A tryptophan on a short helix marks the site studied here, on an aspartyl protease family protein from Leptolyngbyaceae (the sequence may be one domain of it). The binder is a 114-residue nanobody. All structures and outcomes below are model predictions, and none has been tested experimentally.

Target sequence: MGKVIVSMTLTNWADQVLADRGFIPAVDIRTCTVDNALVDTGTTRLCLPVDVIEKLGLKKIGTIDAQTATGPQVVDVYAGLQINVEGREGRYDCVVLPAGQTPLLGLIPLEDLGLDPDLQNQRLRHLPTTGKETYMTIL

Starting nanobody: QVQLQESGGGLVQAGGSLRLSCAASGSIFIIEYMGWYRQAPGKQREFVAISFDDFIGYAGSVKGRFTISRDNAKNTVYLQMNSLEPEDTAVYYCNVLDGYDDYWGQGTQVTVSA

Co-folded model of the target and the binder:
């Protein structure tokens, strides 16, 4: 059974809005690309190493208790993140991992983006979007 | 749909103060960006102040005299206007971003007499 490794573009969403409205220059948008994210349906949330979270300037919104092999640990949860995976975009909270650890693309963003791991072919299948949001349906 | 209700406008003498309020109600998802704009007769609407996350911005003409604040529990944004000048006379509009959707209030008149 093979791994699915994907690239993700990560953007501070508040920076993007401020830039779009002319309050900051586009070069000041905090963004980065990670090209080693592991698709992991055994993980519920998006998980990012702390060095990536700090680079993006995301805001802590809470903590959760996690039981690890070395005992209980408190892990931080951050908000304000927009991700792009294979042309599909969404906003998700993320759980902090130790610096240098592999980013994990978990079940919530996978389902919301309509991306399904194909372990045999080591890629994501693009499912039809569940959203019927058309920006002009009311007009 | 989000509805915005401004209040607190009126007539004031130069040097005076007013406090504007804008309360959002209705089907609110998540309001993160809240701001104030104004439009004087015969002029284009101009930026006054915004609050988005930790970012607070002011137009240069009001910096030091106006203060934006918000009460997130009430989905309400305020504009404290001190040291008012006749040039501040305008209709003041509240603007919010709820998720990806922009909403504007109907405006409240502020008139500053000499």
């Amino acid at each position: 059974m093979g791994k699915v490794i994907v690239s993700m573009t990560l953007t501070n969403w508040a920076d993007q809005v401020l830039a779009d409205r002319g309050f900051i220059p586009a070069v000041d948008i905090r963004t980065c690309t990670v090209d080693n994210a592991l698709v992991d349906t055994g993980t519920t949330r998006l998980c990012l190493p702390v060095d990536v979270i700090e680079k993006l300037g995301l805001k802590k919104i809470g903590t959760i208790d996690a039981q690890t092999a070395t005992g209980p640990q408190v892990v931080d949860v951050y908000a304000g993140l927009q991700i792009n995976v294979e042309g599909r975009e969404g906003r998700y909270d993320c759980v902090v991992l130790p610096a240098g650890q592999t980013p994990l693309l978990g079940l919530i963003p996978l389902e919301d983006l309509g991306l399904d791991p194909d372990l045999q072919n080591q890629r994501l299948r693009h499912l039809p979007t569940t959203g019927k949001e058309t920006y002009m349906t009311i007009l | 749909q989000v509805q915005l209700q401004e209040s607190g406008g009126g007539l004031v003498q130069a040097g005076g103060s007013l406090r504007l309020s804008c309360a959002a109600s209705g089907s609110i998802f998540i309001i993160e960006y809240m701001g104030w704009y104004r439009q004087a007769p015969g002029k284009q609407r101009e930026f006054v102040a915004i609050s988005f996350d930790d970012f607070i911005g002011y137009a240069g003409s009001v910096k030091g005299r106006f203060t934006i604040s918000r009460d997130n529990a009430k989905n309400t944004v305020y504009l404290q206007m001190n040291s008012l000048e006749p040039e501040d006379t305008a209709v003041y509009y509240c603007n919010v971003l709820d998720g990806y959707d922009d909403y504007w209030g109907q405006g409240t008149q502020v008139t500053v007499s000499a």

Numbering is sequential along each chain and follows no antibody scheme. The tryptophan is target W13, and its helical stretch also presents A14, D15, V17, L18 and R21. Target F23 and I24 lie in a loop, and K59 and R91 in strands.

At the start, binder F52 and L97 pack against the helix, and Y100 against target W13 and R91. Binder F47, I50 and F55 gather around target F23. Binder D54 and D102 form salt bridges with target K59 and R21, respectively. This design is the first lead, and every mutation is in the binder.

## Trial 1: Y33K and L97P

With Y33K in CDR1 and L97P in CDR3, predicted affinity falls sharply. In the current lead, Y33 packs against target R21, and L97 against target W13 and V17. The variant has no reliable pose, so its contacts are unknown. Lysine could be repelled by the arginine, and proline could distort the base of CDR3, but the two effects cannot be separated. Neither mutation is kept.

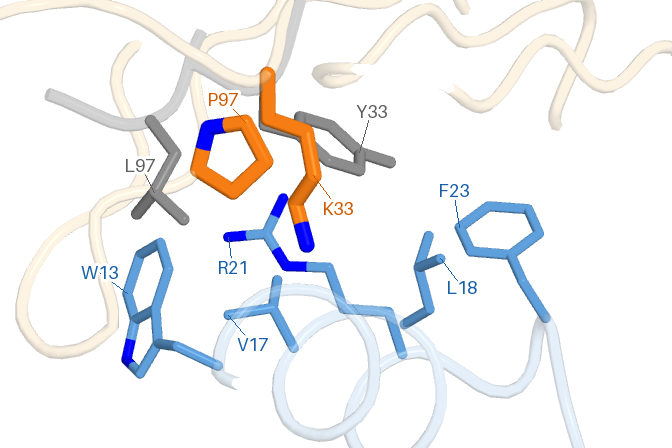
Y33K and L97P laid onto the earlier pose near target W13, V17 and R21, with old side chains gray, new ones orange and target residues blue. These views use one predicted model apiece and draw its polar contacts as dashes; the text follows the consensus of the predictions, so the two can differ.

## Trial 2: F52Y and D102E

Combining F52Y in CDR2 with D102E in CDR3 gives a better predicted binder. F52 packs on target W13, A14, V17 and L18. Y52 retains A14 and L18 and adds hydrogen bonds to target D15 and R30, so its hydroxyl appears to suit the polar edge of this patch. The longer E102 preserves the salt bridge with target R21.

The pose also shifts. Binder F29 gains packing on target I61 and A79, and binder I30 on target K59. Binder Y33 stops packing on target R21, while binder D53 and D54 lose their contacts with K59. With so much moving, neither mutation can take sole credit. Both go into the current lead.

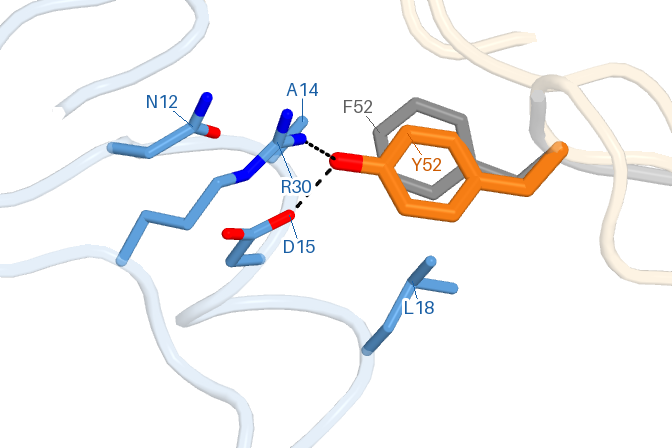
F52Y, with the old binder laid onto the new pose, beside target N12, A14, D15, L18 and R30.

## Trial 3: E32N and Y33A

The CDR1 pair E32N and Y33A is expected to reduce affinity. In the current lead, E32 packs on target A14 and K59 and forms a salt bridge with the lysine. Y33 now lies against target V17 and L18 and hydrogen-bonds to R21. The model cannot place the variant with confidence. Removing the charge, the ring or both may be responsible, and the lead stays unchanged.

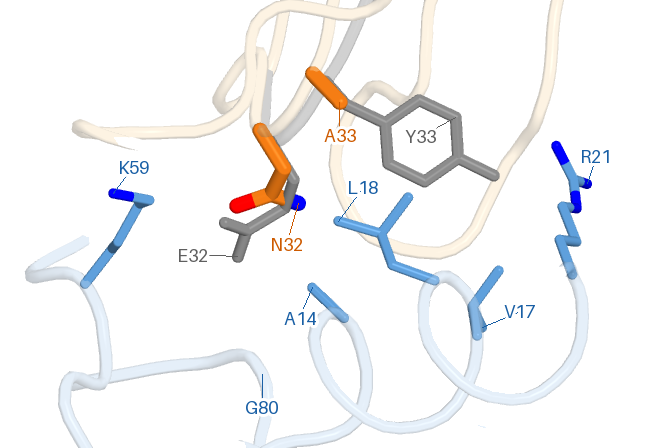
E32N and Y33A near target A14, V17, L18, R21 and K59.

## Trial 4: Y33V

Y33V alone makes a poorer predicted binder. Valine still touches target L18 but loses the packing on V17 and the hydrogen bond to R21. Binder L97 picks up V17, while binder E32 loses its salt bridge with target K59 and binder Y100 its packing on target L81. A short, nonpolar side chain seems unable to cover what tyrosine does, so Y33 stays.

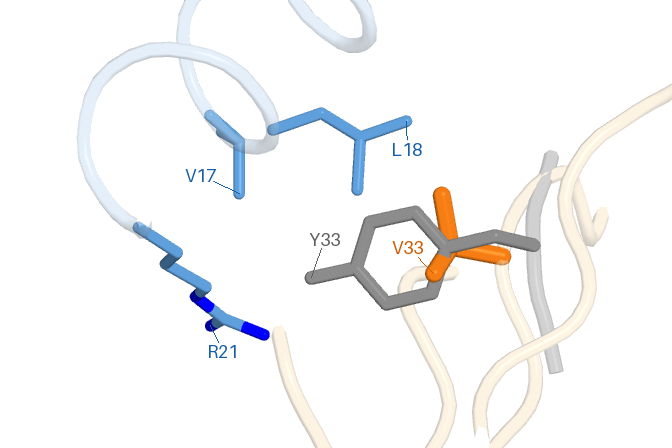
Y33V beside target V17, L18 and R21.

## Trial 5: Y33L

Predicted affinity falls with Y33L. Like valine, leucine keeps only target L18 and leaves V17 to binder L97. This time no contacts are lost elsewhere, which points more directly to the tyrosine itself. The position probably favors a broad ring with a polar tip that reaches target R21. The mutation is dropped.

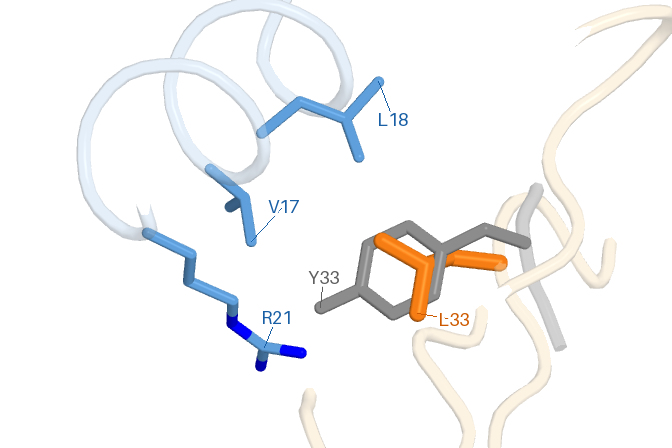
Y33L beside target V17, L18 and R21.

## Trial 6: F55R and G57F

Together, F55R and G57F in CDR2 are expected to enhance affinity. F55 packs on target F23, whereas R55 forms a salt bridge with target D15, at the price of sitting near the positively charged target R30. G57 has no stable contact, and F57 packs on target I24.

An aromatic ring thus stays against the target loop while position 55 takes on a polar role. Either change could drive the gain, and both are carried forward.

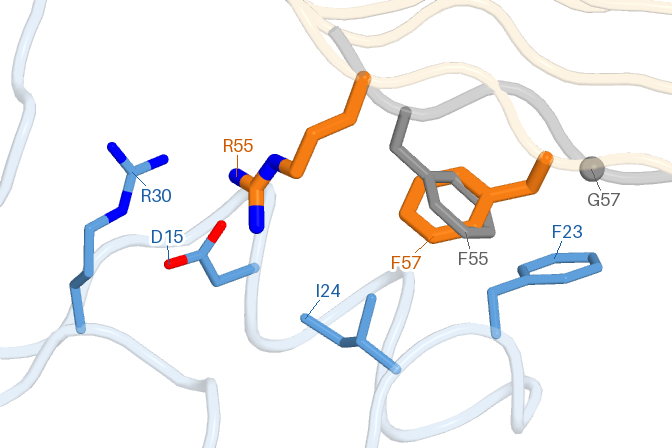
F55R and G57F with target D15, F23, I24 and R30.

## Trial 7: Y33Q and R55D

Y33Q with R55D yields a much poorer predicted binder. Glutamine packs on target L18 and hydrogen-bonds to the backbone of A14, but gives up the tyrosine's contacts with V17 and R21. Binder L97 again takes up V17. D55 loses the salt bridge with target D15 and finds no lasting partner, even with target R30 in the area.

Replacing Y33 is already costly on its own, so the share due to the charge reversal is unknown. The current lead stands.

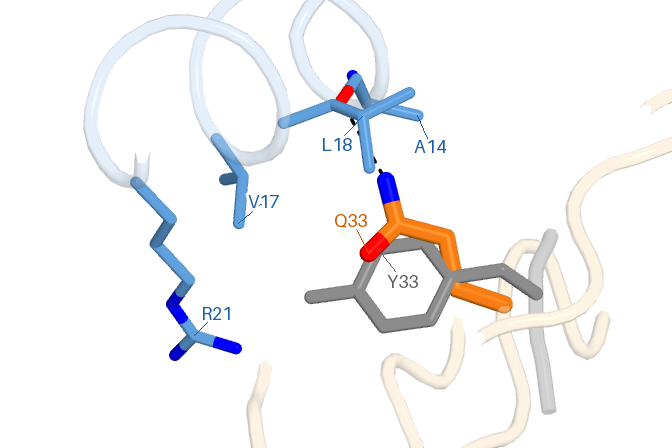
Y33Q beside target A14, V17, L18 and R21.

## Trial 8: Y100I

The CDR3 mutation Y100I is expected to reduce affinity greatly. In the current lead, Y100 packs among target W13, A79, G80, L81 and R91. It also hydrogen-bonds to target D93 and to the backbone of G80, L81 and Y92.

Isoleucine retains only the packing on W13 and R91. A new salt bridge between binder D53 and target R30 does not make up the difference. The pocket appears to need both the reach of the ring and its hydroxyl, which can satisfy backbone groups that a hydrocarbon cannot. Y100 is retained.

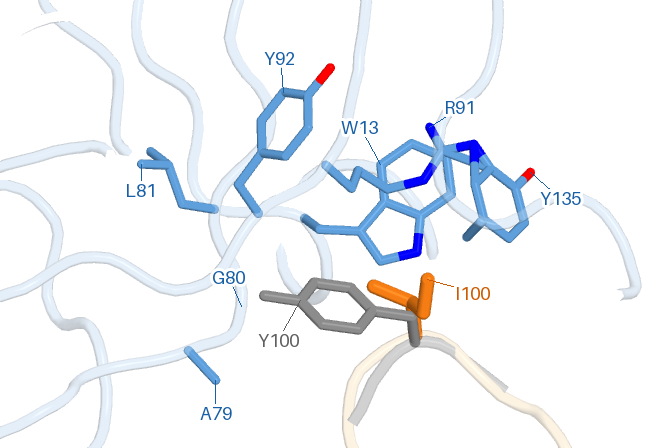
Y100I among target W13, A79, G80, L81, R91 and Y92.

## Trial 9: Y100W and E102Y

Predicted affinity drops steeply when Y100W and E102Y are made together. No dependable pose emerges to compare with the hydrogen bonds of Y100 or the salt bridge from E102 to target R21. Tryptophan is bulkier and lacks the hydroxyl, so it may fit the pocket badly, and Y102 removes the charge facing the arginine. Either could account for the result, and both are discarded.

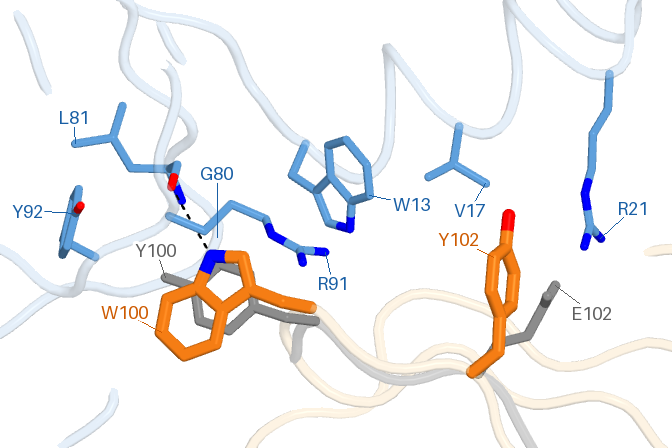
Y100W and E102Y near target W13, R21, G80, L81, R91 and Y92.

## Trial 10: I30V

I30V in CDR1 produces a better predicted binder. Valine packs on target K59 and I61 just as isoleucine does, and the only other change is that binder Y100 stops packing on target A79. The contacts do not explain the gain, though the smaller side chain may sit more comfortably against the strand. V30 joins the current lead.

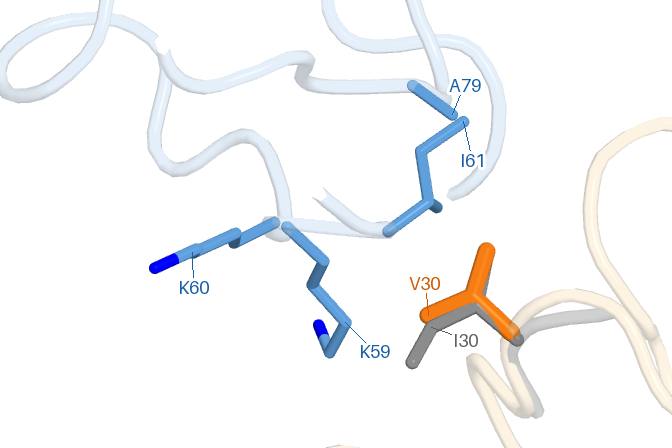
I30V against target K59, K60, I61 and A79.

## Trial 11: D53N

With D53N in CDR2, predicted affinity falls. In the current lead, D53 forms salt bridges with target R30 and K59. Asparagine has nearly the same shape but no charge, and it makes only a hydrogen bond to K59. Binder I31 gains a backbone hydrogen bond to the same lysine. The negative charge seems to be what suits this basic patch, so D53 stays.

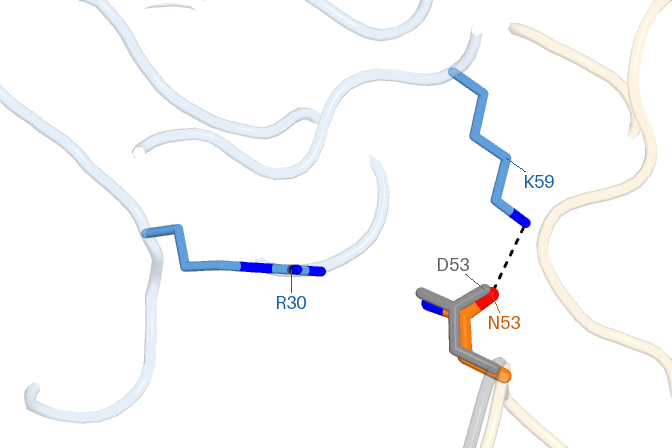
D53N with target R30 and K59.

## Trial 12: V30S

V30S is expected to reduce affinity. Valine rests against target K59 and I61, while serine hardly reaches either. Given the result for I30V, the position seems to prefer a compact hydrophobic group that is still large enough to meet the strand. The current lead keeps V30.

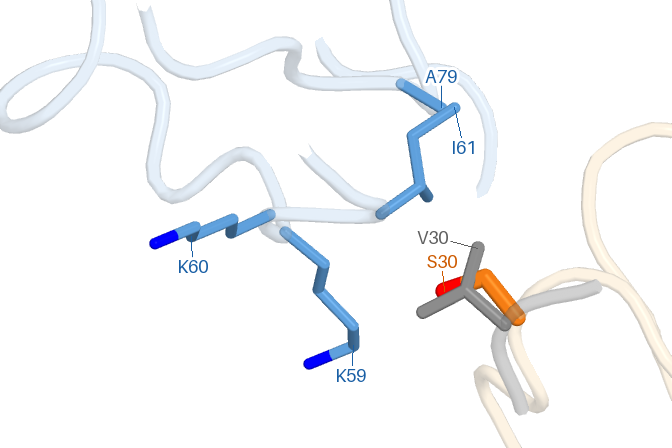
V30S near target K59, K60, I61 and A79.

## Trial 13: Y52H

The Y52H variant is a poorer predicted binder. Here Y52 packs on target A14, D15 and L18 and hydrogen-bonds to N12, D15 and R30, as well as to the D15 backbone. Histidine keeps only the packing on L18. Although aromatic and polar, it is probably too short to reach the hydroxyl's partners. Y52 remains.

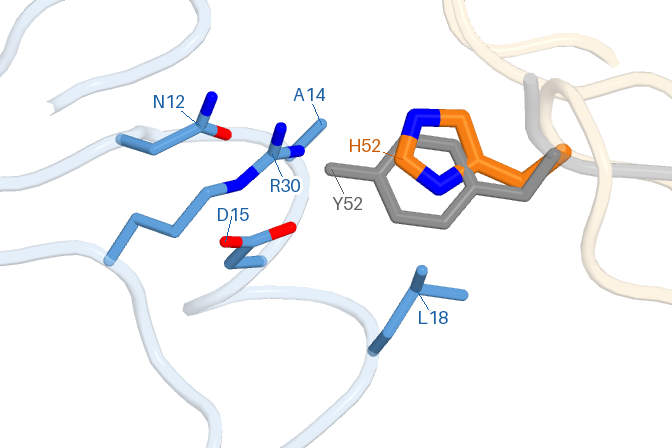
Y52H beside target N12, A14, D15, L18 and R30.

## Trial 14: F29L

Predicted affinity rises with F29L in CDR1. Phenylalanine packs on target I61 and A79, and leucine on I61 alone. Binder Y100 regains A79 and adds a backbone hydrogen bond to target W13, while binder F57 gains packing on target F23. The smaller residue may leave room for Y100 and the rest of the interface to settle. The current lead now includes L29.

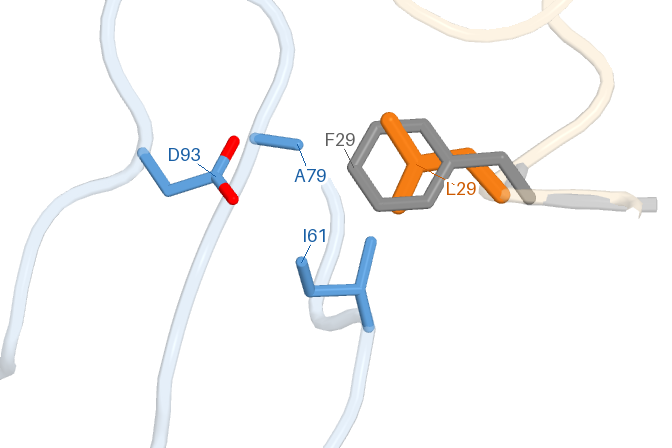
F29L near target I61, A79 and D93.

## Trial 15: L29S and F57D

Pairing L29S with F57D is expected to reduce affinity. Serine only grazes target I61, where leucine packs, and aspartate makes no steady contact in place of the ring on target F23. Binder Y100 gains a hydrogen bond to the target L81 backbone, and binder R55 is no longer close to target R30, but these changes do not compensate. Lost hydrophobic packing is the likely cause, at one position or both. Neither mutation is kept.

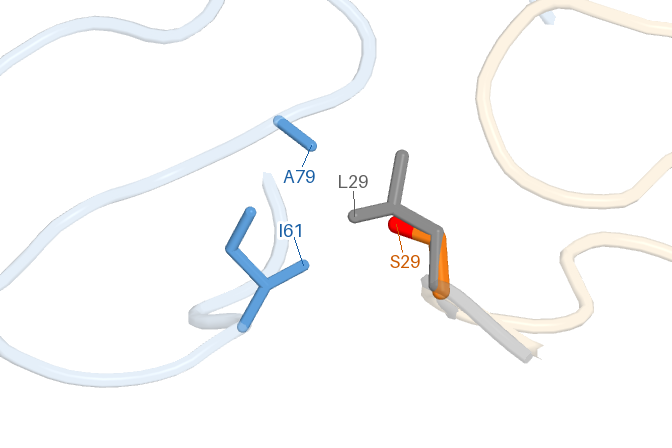
L29S near target I61 and A79.

## The resulting design

The best design is the lead from trial 14, carrying F29L, I30V, F52Y, F55R, G57F and D102E. It is a far better predicted binder than the start, and its interface is modelled with confidence.

Final nanobody: QVQLQESGGGLVQAGGSLRLSCAASGSILVIEYMGWYRQAPGKQREFVAISYDDRIFYAGSVKGRFTISRDNAKNTVYLQMNSLEPEDTAVYYCNVLDGYDEYWGQGTQVTVSA

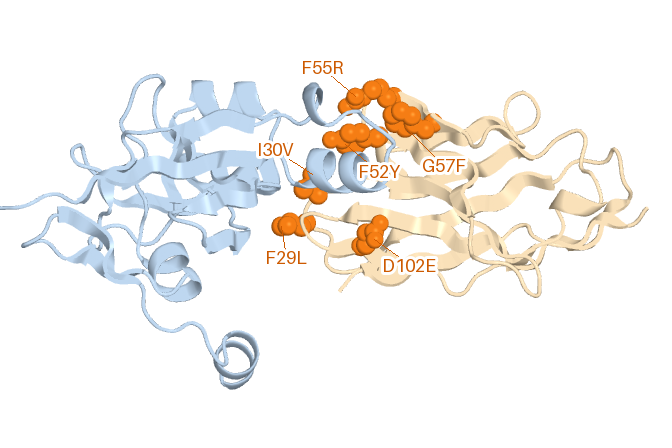
The final complex, with the target pale blue, the binder pale orange and side chains that differ from the start as orange spheres.

## What the target asks of a binder

The predictions favor tyrosines at binder positions 33, 52 and 100, each combining packing with hydrogen bonds. Y33 covers target V17 and L18 and reaches R21. Y52 lies on target A14 and L18 and bonds to D15 and R30. Y100 fits between target W13, R91 and the backbone around G80.

Around this core, they favor modest hydrophobic residues at binder 29 and 30 against target I61, and a ring at binder 57 joining F47 and I50 on target F23. Acidic residues at binder 32 and 53 meet target K59, and another at 102 meets target R21, though only the charge at 53 is tested alone. The case for binder R55 is less certain, since it arrives with F57 and, in the final model, sits near target R30 without its bridge to D15.

The changes to avoid, by these predictions, are replacing the core tyrosines, neutralizing binder D53, and trimming the hydrophobic contacts down to small polar residues.